# An antibody interface with a glyoxalase-family protein

The target is a glyoxalase/bleomycin resistance protein from Halobacteriales, possibly a single domain of it. Its site is strongly acidic, spanning two helical stretches and neighboring loops.

Target sequence: MNLLDGVYETHVDVADLERAMVFYGDTLGLELGRHEQERKIAFYFTGTPRSMLGVWEKADPKQSHFAFRVAEENVDDMLPFLEDRGIEPRAAFGVEPDEPIVHPWMPSATVYFSDPDGNSLELLADLSDDPDPDGQPMPLSEWRERRE

Starting antibody Fv: VH: EVQLQESGPSLVKPSQTLSLTCSVTGDSVSDGRWSWIRKFPGNKLEYMGYIYNEGYTIYHPSLKSRISITRDTSKNQYYLQLNSVTTEDTATYYCARGILKYWGQGTSVTVSS VL: DIVLTQSPATLSVTPGDSVSLSCRASQSIKSLLHWYQQKSHESPRLLIKYTRRLESGIPSRFSGSGSGTDFTLSINSVETEDFGMYFCQQSYSALRTFGGGTKLEIK

Folding the sequences together gives this model.
């Protein structure tokens, strides 16, 4: 019935694996699972339950998108986490990157940023609130005000 | 480069409405958080409120009955309107953007008979 | 609303001293606290965002620390241009608020 329990692995292309390993390993703090030097691939564990990001060096890397899960109780730590690491959050959906962006239909709160190769990344927390399927993206503080 | 400049009267009589304009260059007022802050005699700051994307506004509770923050995207300006002023509204008024990284120069407003 | 209490109200020091300015929140604001400097006849200037992230162009003698309810702005070896008002401000709630300020002055 529900054979699939989630996404275990995806990967992103990068132009320079060593630079990317500094970003994903040292800067973001992901645990290195395996470095395949000959294939120019690094595999990082991305959370619990166990999941994995493959970082693949390519001569002509294609940009992709990946979101890291964040627990709801840590949603207010997402921006400080990036700022402490010198990572600039990006504006998205007409919302300033000075608060997490709520997507009301899920609902989720997210902060967008980029890796050194321009891959689009998120820190994303599912929210336990009831969804608003017709709602437009808004700052987290506005979402909270609407719900008291 | 974002620049903000306040304009409006420097003297307002009690019970009148204070109206201030913030003129913006280097960014569009249709995007982001656009705030009004004031500094009282005695060096105390008050975050009066802001207008944000889609027209969402937040006002300080003590001002809610008499404050309005609006904008005009065609002029790239946003406005403060404060009704029924008293001498307690004498302050320097600032417009500011974002996490308050960009500030105007401030405009001094005195409420006096 | 969230009340931020700054102490001391005034701090008198000699250039070269190291100082700490306190900001205490009435409830946890996580790390969503920002510090501003305002000198006489100038607009406020953002020094530090999110407790410890130094704004571009701010000297490294400034640093921030804390979390939850207790926050500190530290100035290592105060210089003459550092005298003025210091304010903390929280962005945890939609209703942003400032602290009452600390005046840093020459002894």
């Amino acid at each position: 019935m529900n054979l699939l329990d989630g996404v275990y692995e995806t990967h992103v292309d990068v132009a320079d694996l060593e630079r990317a390993m500094v970003f994903y390993g040292d800067t973001l703090g992901l645990e290195l699972g395996r470095h395949e030097q000959e294939r120019k691939i690094a595999f990082y564990f991305t959370g619990t339950p166990r999941s994995m990001l493959g970082v693949w060096e390519k001569a002509d890397p294609k940009q992709s998108h990946f979101a890291f899960r964040v627990a709801e109780e840590n949603v207010d730590d997402m921006l400080p986490f990036l700022e402490d690491r010198g990572i600039e959050p990006r504006a998205a959906f007409g919302v300033e990157p000075d608060e997490p962006i709520v997507h009301p239909w899920m609902p989720s709160a997210t902060v967008y940023f980029s890796d050194p190769d321009g891959n689009s990344l998120e820190l994303l927390a599912d929210l336990s609130d009831d969804p608003d399927p017709d709602g437009q993206p808004m700052p987290l503080s506005e979402w909270r005000e609407r719900r008291e | 480069e974002v620049q903000l400049q306040e304009s409006g009267p420097s003297l307002v009589k009690p019970s009148q409405t204070l109206s201030l304009t913030c003129s913006v260059t280097g960014d569009s007022v249709s995007d982001g958080r656009w705030s009004w802050i004031r500094k009282f005699p005695g060096n105390k700051l008050e975050y009066m409120g802001y207008i944000y994307n889609e027209g969402y506004t937040i006002y300080h509770p003590s001002l809610k009955s008499r404050i309005s923050i609006t904008r005009d995207t065609s002029k790239n300006q946003y406005y403060l309107q404060l009704n029924s002023v008293t001498t307690e509204d004498t302050a320097t008024y600032y417009c500011a953007r974002g996490i308050l990284k960009y500030w105007g120069q401030g405009t001094s407003v005195t409420v006096s008979s | 609303d969230i009340v931020l209490t700054q102490s001391p109200a005034t701090l008198s020091v000699t250039p070269g001293d190291s100082v700490s300015l306190s900001c205490r929140a009435s409830q946890s604001i996580k790390s969503l606290l920002h510090w501003y400097q305002q000198k006489s006849h100038e607009s406020p200037r953002l020094l530090i965002k999110y407790t410890r992230r130094l704004e571009s162009g701010i000297p490294s003698r400034f640093s921030g620390s804390g979390s939850g309810t207790d926050f500190t702005l530290s100035i290592n070896s105060v210089e003459t241009e550092d005298f003025g008002m210091y304010f903390c401000q929280q962005s945890y709630s939609a209703l942003r608020t400032f602290g009452g300020g600390t005046k840093l002055e020459i002894k």

Every structure and binding outcome here was predicted from modeled complexes, not measured. Numbering is sequential along each chain. Antibody residues are marked heavy or light, and unmarked residues belong to the target. Each variant was built on and compared with the reference, the best design so far.

## The central loop and the helix around P80

The first variant combined heavy G32S, heavy R97N and light L32H. Heavy G32 had grazed E96, heavy R97 had formed a salt bridge with it, and light L32 had rested against D76 and P80.

The short version: likely much worse binding. No reliable bound arrangement emerged. Losing a charge pair and a nonpolar contact together may have been too costly.

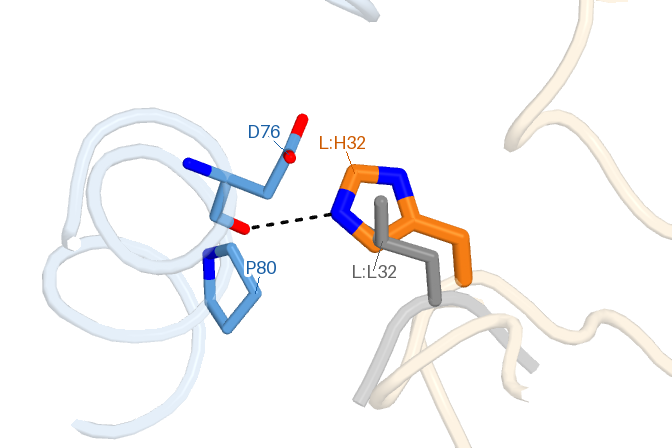
Light L32H is shown near D76 and P80, with the old side chain gray, the new one orange and target residues blue. Each close-up shows one of several predicted models, with close polar atoms joined by dashes; only those that persist from model to model count as bonds in the text.

Next came heavy Y52I, heavy G98R and light Y50V. Heavy Y52 had hydrogen-bonded to the E96 backbone and touched P139, while heavy G98 had brushed D98. Light Y50 had covered L79, P80 and E83 and hydrogen-bonded to the D98 backbone.

This variant's predicted binding was far weaker than the reference's. Its placement was uncertain, leaving the cause open, although valine plausibly lacked the reach and hydroxyl that let light Y50 span helix and loop.

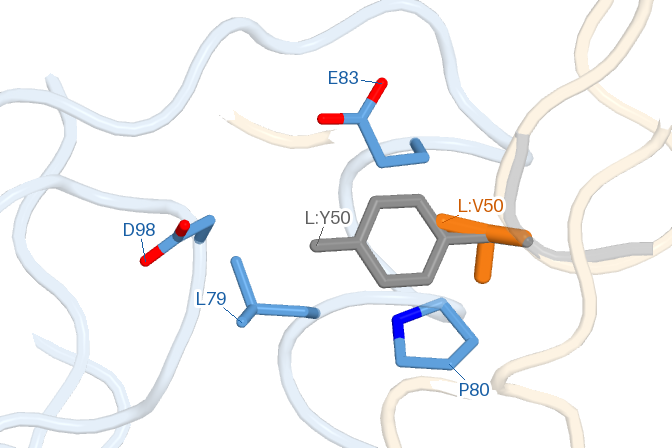
Light Y50V, overlaid on the reference pose, is shown with L79, P80, E83 and D98.

Heavy Y52N was tried with light L32Y and light A94D. The original residues had contacted, respectively, E96 and P139, D76 and P80, and S141.

The swaps severely compromised predicted affinity, and the model found no convincing pose. A bulky ring at light 32 may have crowded the helix, or the added aspartate may have been repelled by the acidic surface.

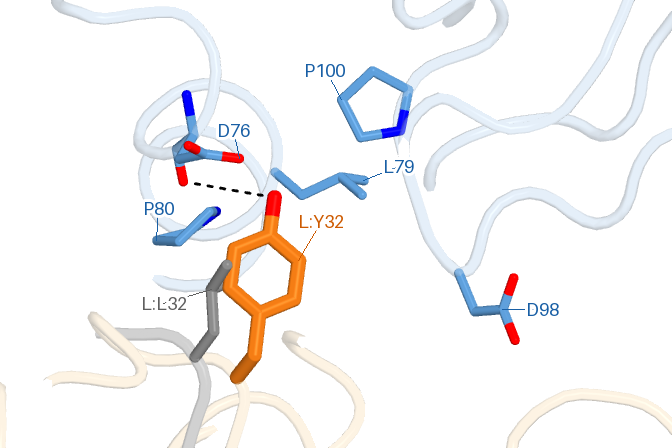
Light L32Y is shown among D76, L79, P80, D98 and P100.

## The heavy loops and the region around D98

Another variant paired heavy D31N with heavy I99R. Heavy D31 had made no consistent contact, and heavy I99 had leaned on D98.

Predicted affinity increased. Heavy R99 kept the D98 contact and formed a salt bridge with E83, while heavy N31 skimmed G94. Heavy D27 no longer sat near the like-charged E96, though light R53 lost G86 and E88. Removing a negative charge and adding a positive one probably suited this surface. Both swaps entered the reference.

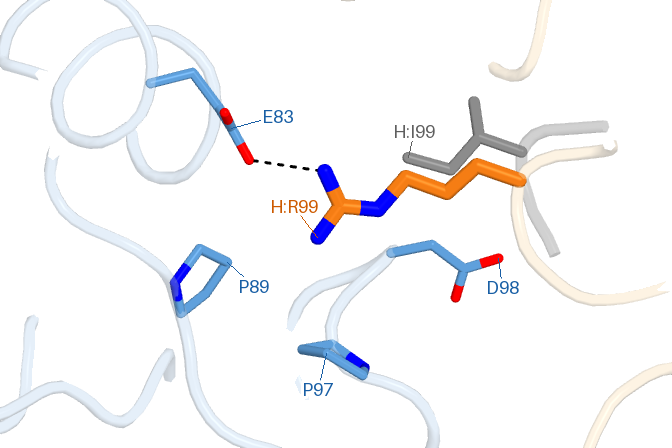
Heavy I99R is shown with E83, P89, P97 and D98.

Heavy Y56D, heavy R99Y and light S31Q followed. Heavy Y56 had lain against E142, heavy R99 had engaged E83 and D98, and light S31 had touched P80.

One would expect this variant to bind far more weakly than the reference. Heavy D56 had no stable partner, and heavy Y99 kept only D98. Light Q31 hydrogen-bonded to D77, but backbone hydrogen bonds to G94 and D98 disappeared elsewhere. Replacing a ring beside E142 with another acid was a plausible part of the cost.

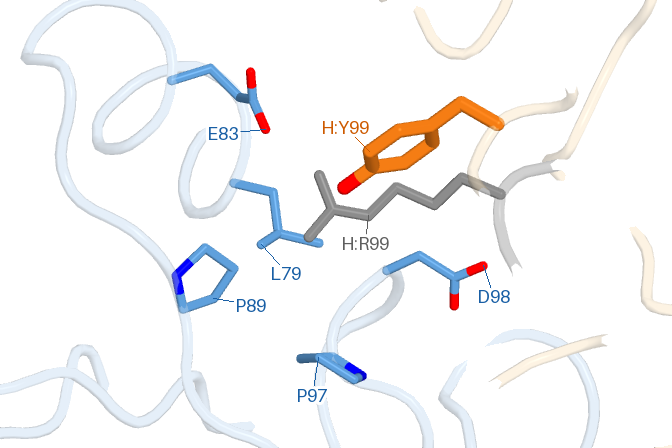
Heavy R99Y is shown with L79, E83, P89, P97 and D98.

The next swaps were heavy N53H, heavy G98R and light R53T. Heavy N53 had hydrogen-bonded to the G94 backbone, heavy G98 had grazed E96, and light R53 had held E83 through packing, a salt bridge and a backbone hydrogen bond.

In brief, binding was likely better. Heavy H53 kept the hydrogen bond and laid its ring against G94 and V95. Heavy R98 paired with E88, while light T53 retained just the packing on E83. The added contacts may have outweighed those surrendered. All three swaps were carried forward, including heavy G98R, which had earlier been part of a losing combination.

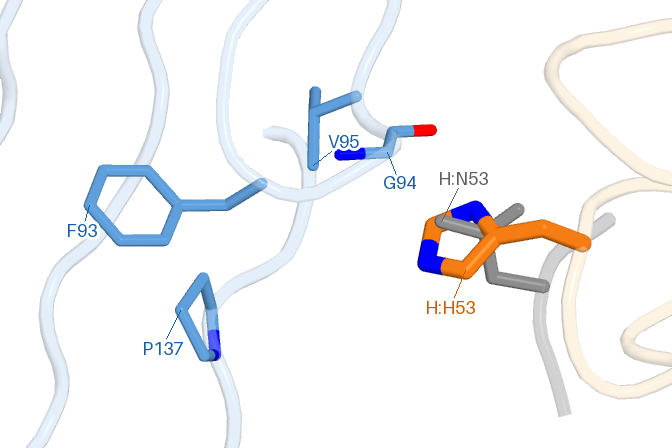
Heavy N53H is shown beside F93, G94, V95 and P137.

## Around E96 and E99

Heavy G32E was combined with heavy R97Q. The glycine had lightly touched G94 and E96, and the arginine had paired with E96.

Modeled binding was weaker than the reference's. Heavy E32 pressed a negative charge against E96, heavy Q97 found no lasting partner, and heavy R98 lost E88. Exchanging attraction for repulsion at E96 was the likely problem.

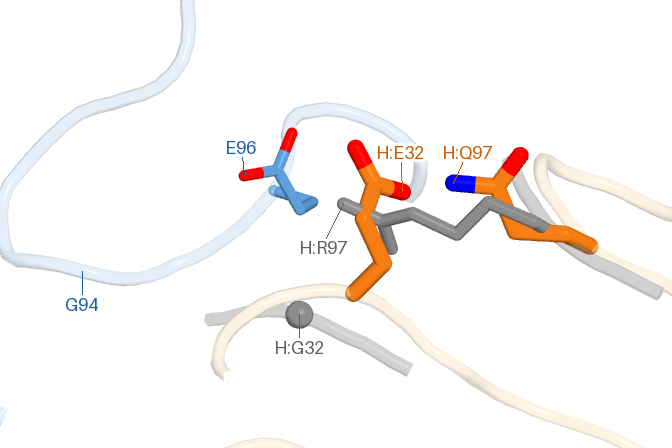
Heavy G32E and heavy R97Q are shown with G94 and E96.

Heavy G32L came with light R96A. Heavy G32 had sat just against G94 and E96, while light R96 had formed salt bridges with D98 and E99.

These swaps were predicted to cut affinity sharply. Heavy L32 contacted V95 and E96, but light A96 reached nothing consistently. Among other shifts, heavy Y52 lost its E96 hydrogen bond and heavy R98 lost E88. Removing a positive partner for D98 and E99 probably hurt, and leucine may also have displaced the loop.

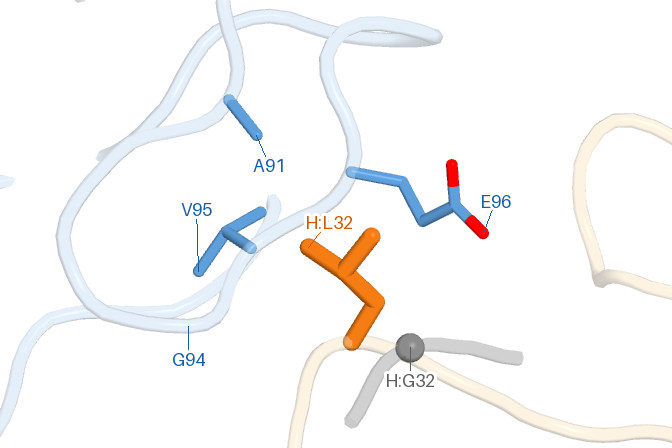
Heavy G32L is shown with A91, G94, V95 and E96.

Another variant carried heavy R97N, heavy R99W and light S93I. Heavy R97 had paired with E96. Heavy R99 had paired with E83, hydrogen-bonded to the P97 backbone and touched D98. Light S93 had skimmed S141.

Computed affinity fell steeply, and no dependable complex emerged. This again suggested that E96 needed heavy R97, although tryptophan's bulk at heavy 99 could also have contributed.

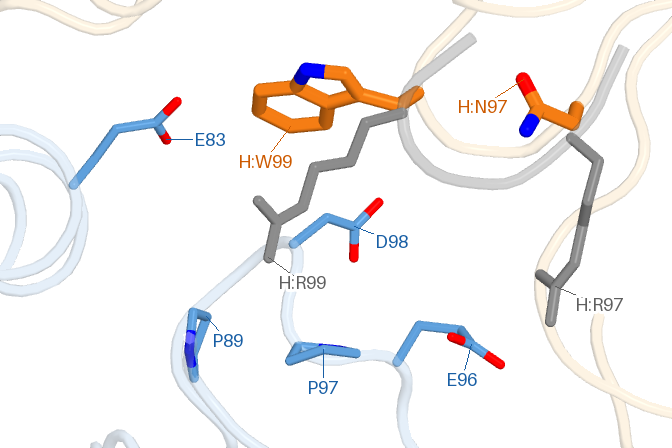
Heavy R99W and heavy R97N are shown with E83, P89, E96, P97 and D98.

Heavy R33K, heavy R98K and light T53Q were tried together. Heavy R33 had bridged to D98 and E99 and made a backbone hydrogen bond to E96. Heavy R98 had paired with E88, and light T53 had rested on E83.

One would expect much looser binding than with the reference. The pose was unresolved even though charge was preserved. Lysine may have been a poor substitute for arginine's broad, flat hydrogen-bonding group, but the glutamine could not be excluded as a cause.

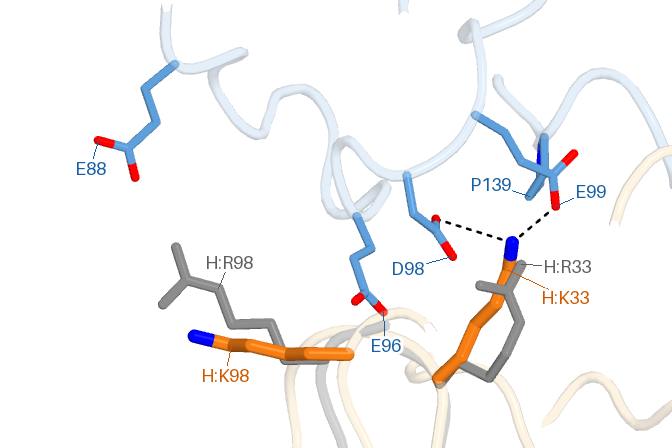
Heavy R33K and heavy R98K are shown with E88, E96, D98, E99 and P139.

## Heavy CDR2 and the helix around E142

Heavy Y52K was paired with light Y92H. Heavy Y52 had touched V95 and P139 and hydrogen-bonded to the E96 backbone, while light Y92 had lain against D76.

The short version: likely far worse binding. Without a trustworthy pose, contacts offered no explanation. Adding positive charge was evidently no guarantee of a better prediction.

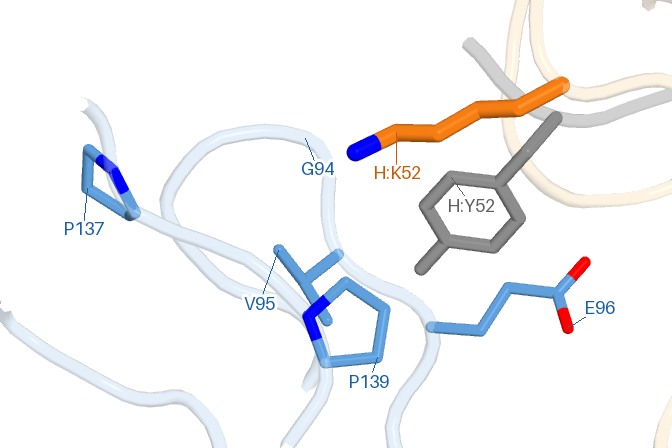
Heavy Y52K is shown with G94, V95, E96, P137 and P139.

Heavy Y52N returned, now with heavy R99I, which restored the starting residue. The tyrosine had contacted V95, E96 and P139, and the arginine E83, P97 and D98.

This variant's predicted binding was stronger than the reference's. Heavy N52 hydrogen-bonded to E142, and heavy Y50 gained both packing and a hydrogen bond there. Heavy I99 rested on D98 with a backbone hydrogen bond, and the heavy G32 backbone bonded to that of G94. The smaller residues may have allowed a closer fit. Both were carried forward, and the earlier loss with heavy Y52N now appeared to reflect its companion swaps or background.

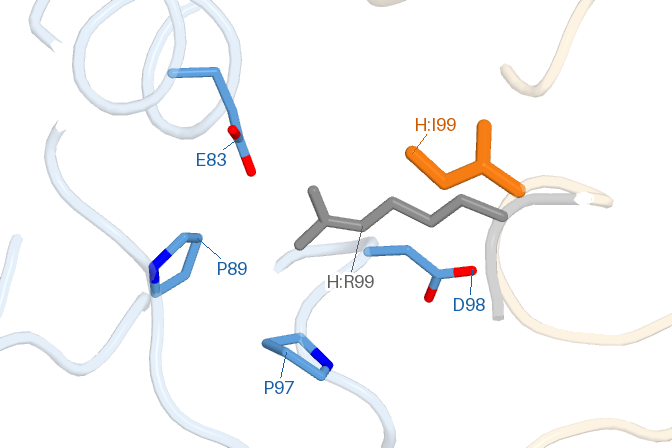
Heavy R99I is shown with E83, P89, P97 and D98.

## Light CDR3 and its heavy-chain neighbors

The following variant contained heavy Y50G and light Y92R. Heavy Y50 had packed against and hydrogen-bonded to E142, and light Y92 had touched D76 and R144.

The pair greatly compromised modeled affinity. Heavy G50 made no sustained contact. Light R92 formed a salt bridge with D76 but lay against the like-charged R144, and light K30 lost its own D76 bridge. Heavy R33 gained E142 while losing D98. The missing ring and the repulsion could both have contributed.

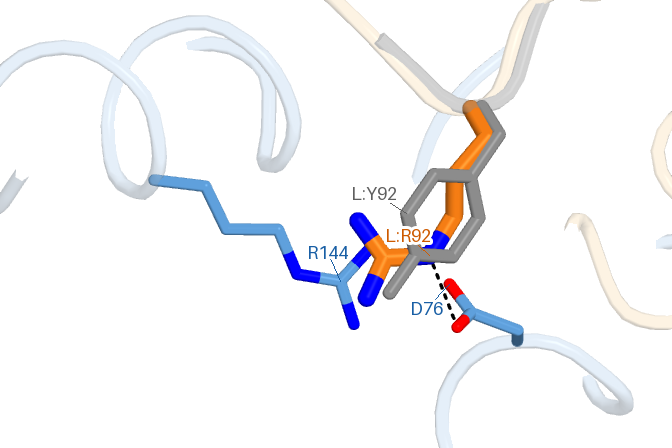
Light Y92R is shown with D76 and R144.

Heavy R98S was tried with light S91K. In this reference, heavy R98 had lain against E96 rather than pairing with E88, and light S91 had brushed E99.

Predicted affinity decreased. Heavy S98 only grazed E96 and D98. Light K91 gained a salt bridge with D98, and heavy R33 one with E96, but light Y92 lost D76. The new charge pairs apparently did not make up for the lost packing.

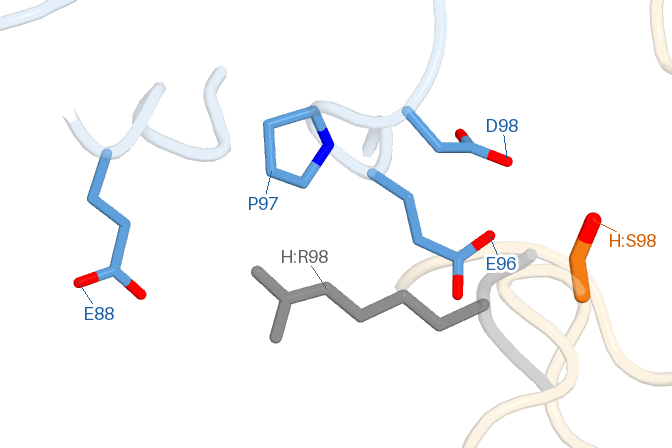
Heavy R98S is shown with E88, E96, P97 and D98.

Heavy I99Y came with light Y92T. The isoleucine had held D98 through packing and a backbone hydrogen bond, and the tyrosine had spanned D76 and R144.

One would expect this variant to bind more weakly than the reference. Heavy Y99 touched D98 without the hydrogen bond, light T92 just skimmed S141 and R144, and light K30 shifted from D76 to D77. A ring at heavy 99 may have fitted poorly, consistent with the earlier tyrosine and tryptophan variants.

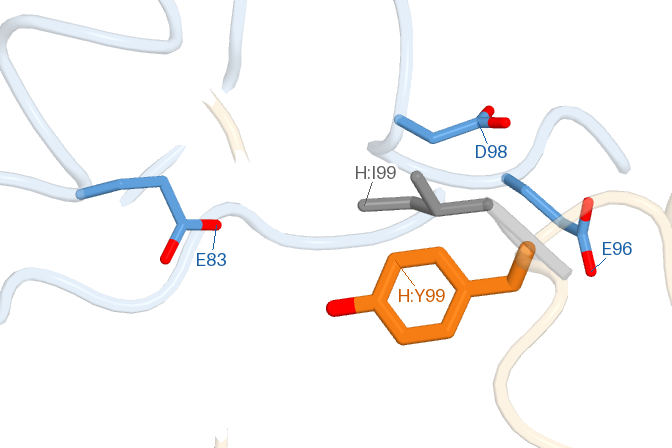
Heavy I99Y is shown with E83, E96 and D98.

Light Y92L was paired with light S93N. Light Y92 had rested against D76 and R144, and light S93 had grazed S141.

In short, there was likely no change in binding. Light L92 made only glancing contact with D76, S141 and R144, light N93 still grazed S141, and light S31 regained P80. The ring at light 92 thus seemed dispensable in this combination. The reference stayed as it was.

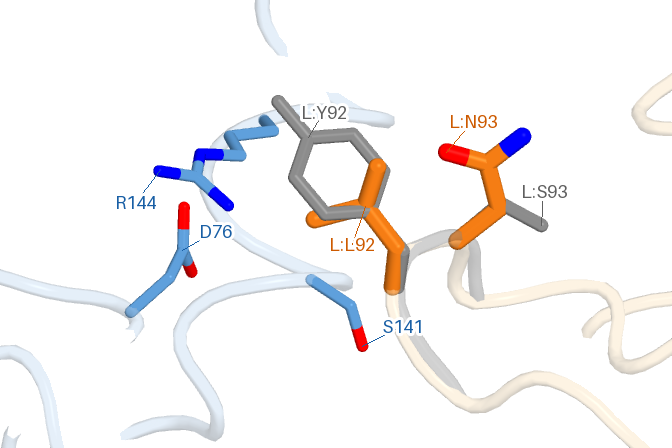
Light Y92L and light S93N are shown with D76, S141 and R144.

## The whole interface

The best design differed from the start by heavy D31N, heavy Y52N, heavy N53H, heavy G98R and light R53T. It had a confidently modeled interface and was predicted to bind far better than the starting antibody.

Best design: VH: EVQLQESGPSLVKPSQTLSLTCSVTGDSVSNGRWSWIRKFPGNKLEYMGYINHEGYTIYHPSLKSRISITRDTSKNQYYLQLNSVTTEDTATYYCARRILKYWGQGTSVTVSS VL: DIVLTQSPATLSVTPGDSVSLSCRASQSIKSLLHWYQQKSHESPRLLIKYTRTLESGIPSRFSGSGSGTDFTLSINSVETEDFGMYFCQQSYSALRTFGGGTKLEIK

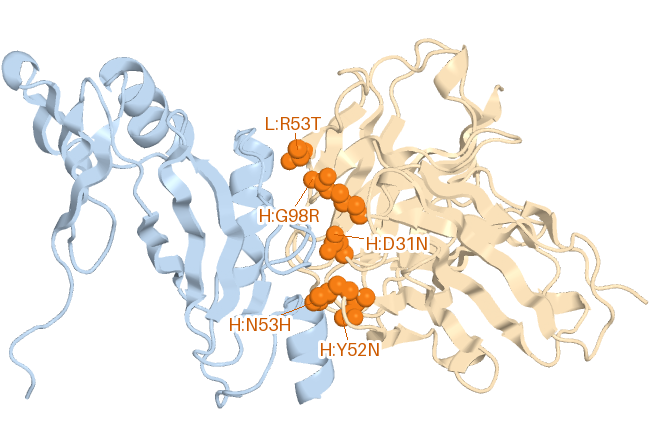
The final complex is shown with the target pale blue, the antibody pale orange and side chains differing from the start as orange spheres.

Because swaps always came in groups, individual preferences remained inferences. The predictions favored arginines facing the acidic central loop: heavy R33 at D98 and E99, heavy R97 and heavy R98 at E96, and light R96 at E99. Along the neighboring helix, light K30, K49 and R52 supplied positive partners for D76, E83 and D84.

They also favored a close fit around those charges: glycine at heavy 32 and histidine at heavy 53 by G94, and isoleucine at heavy 99 on D98. E142 was best served by tyrosines at heavy 50 and 56 with a small hydrogen-bonding asparagine at heavy 52. Leucine at light 32 and tyrosine at light 50 covered P80, while light 92 accepted tyrosine or leucine.

The predictions argued against new acids near E96, S141 or E142, aromatic rings at heavy 99, positive charge beside R144, and replacing the central arginines, even with lysine.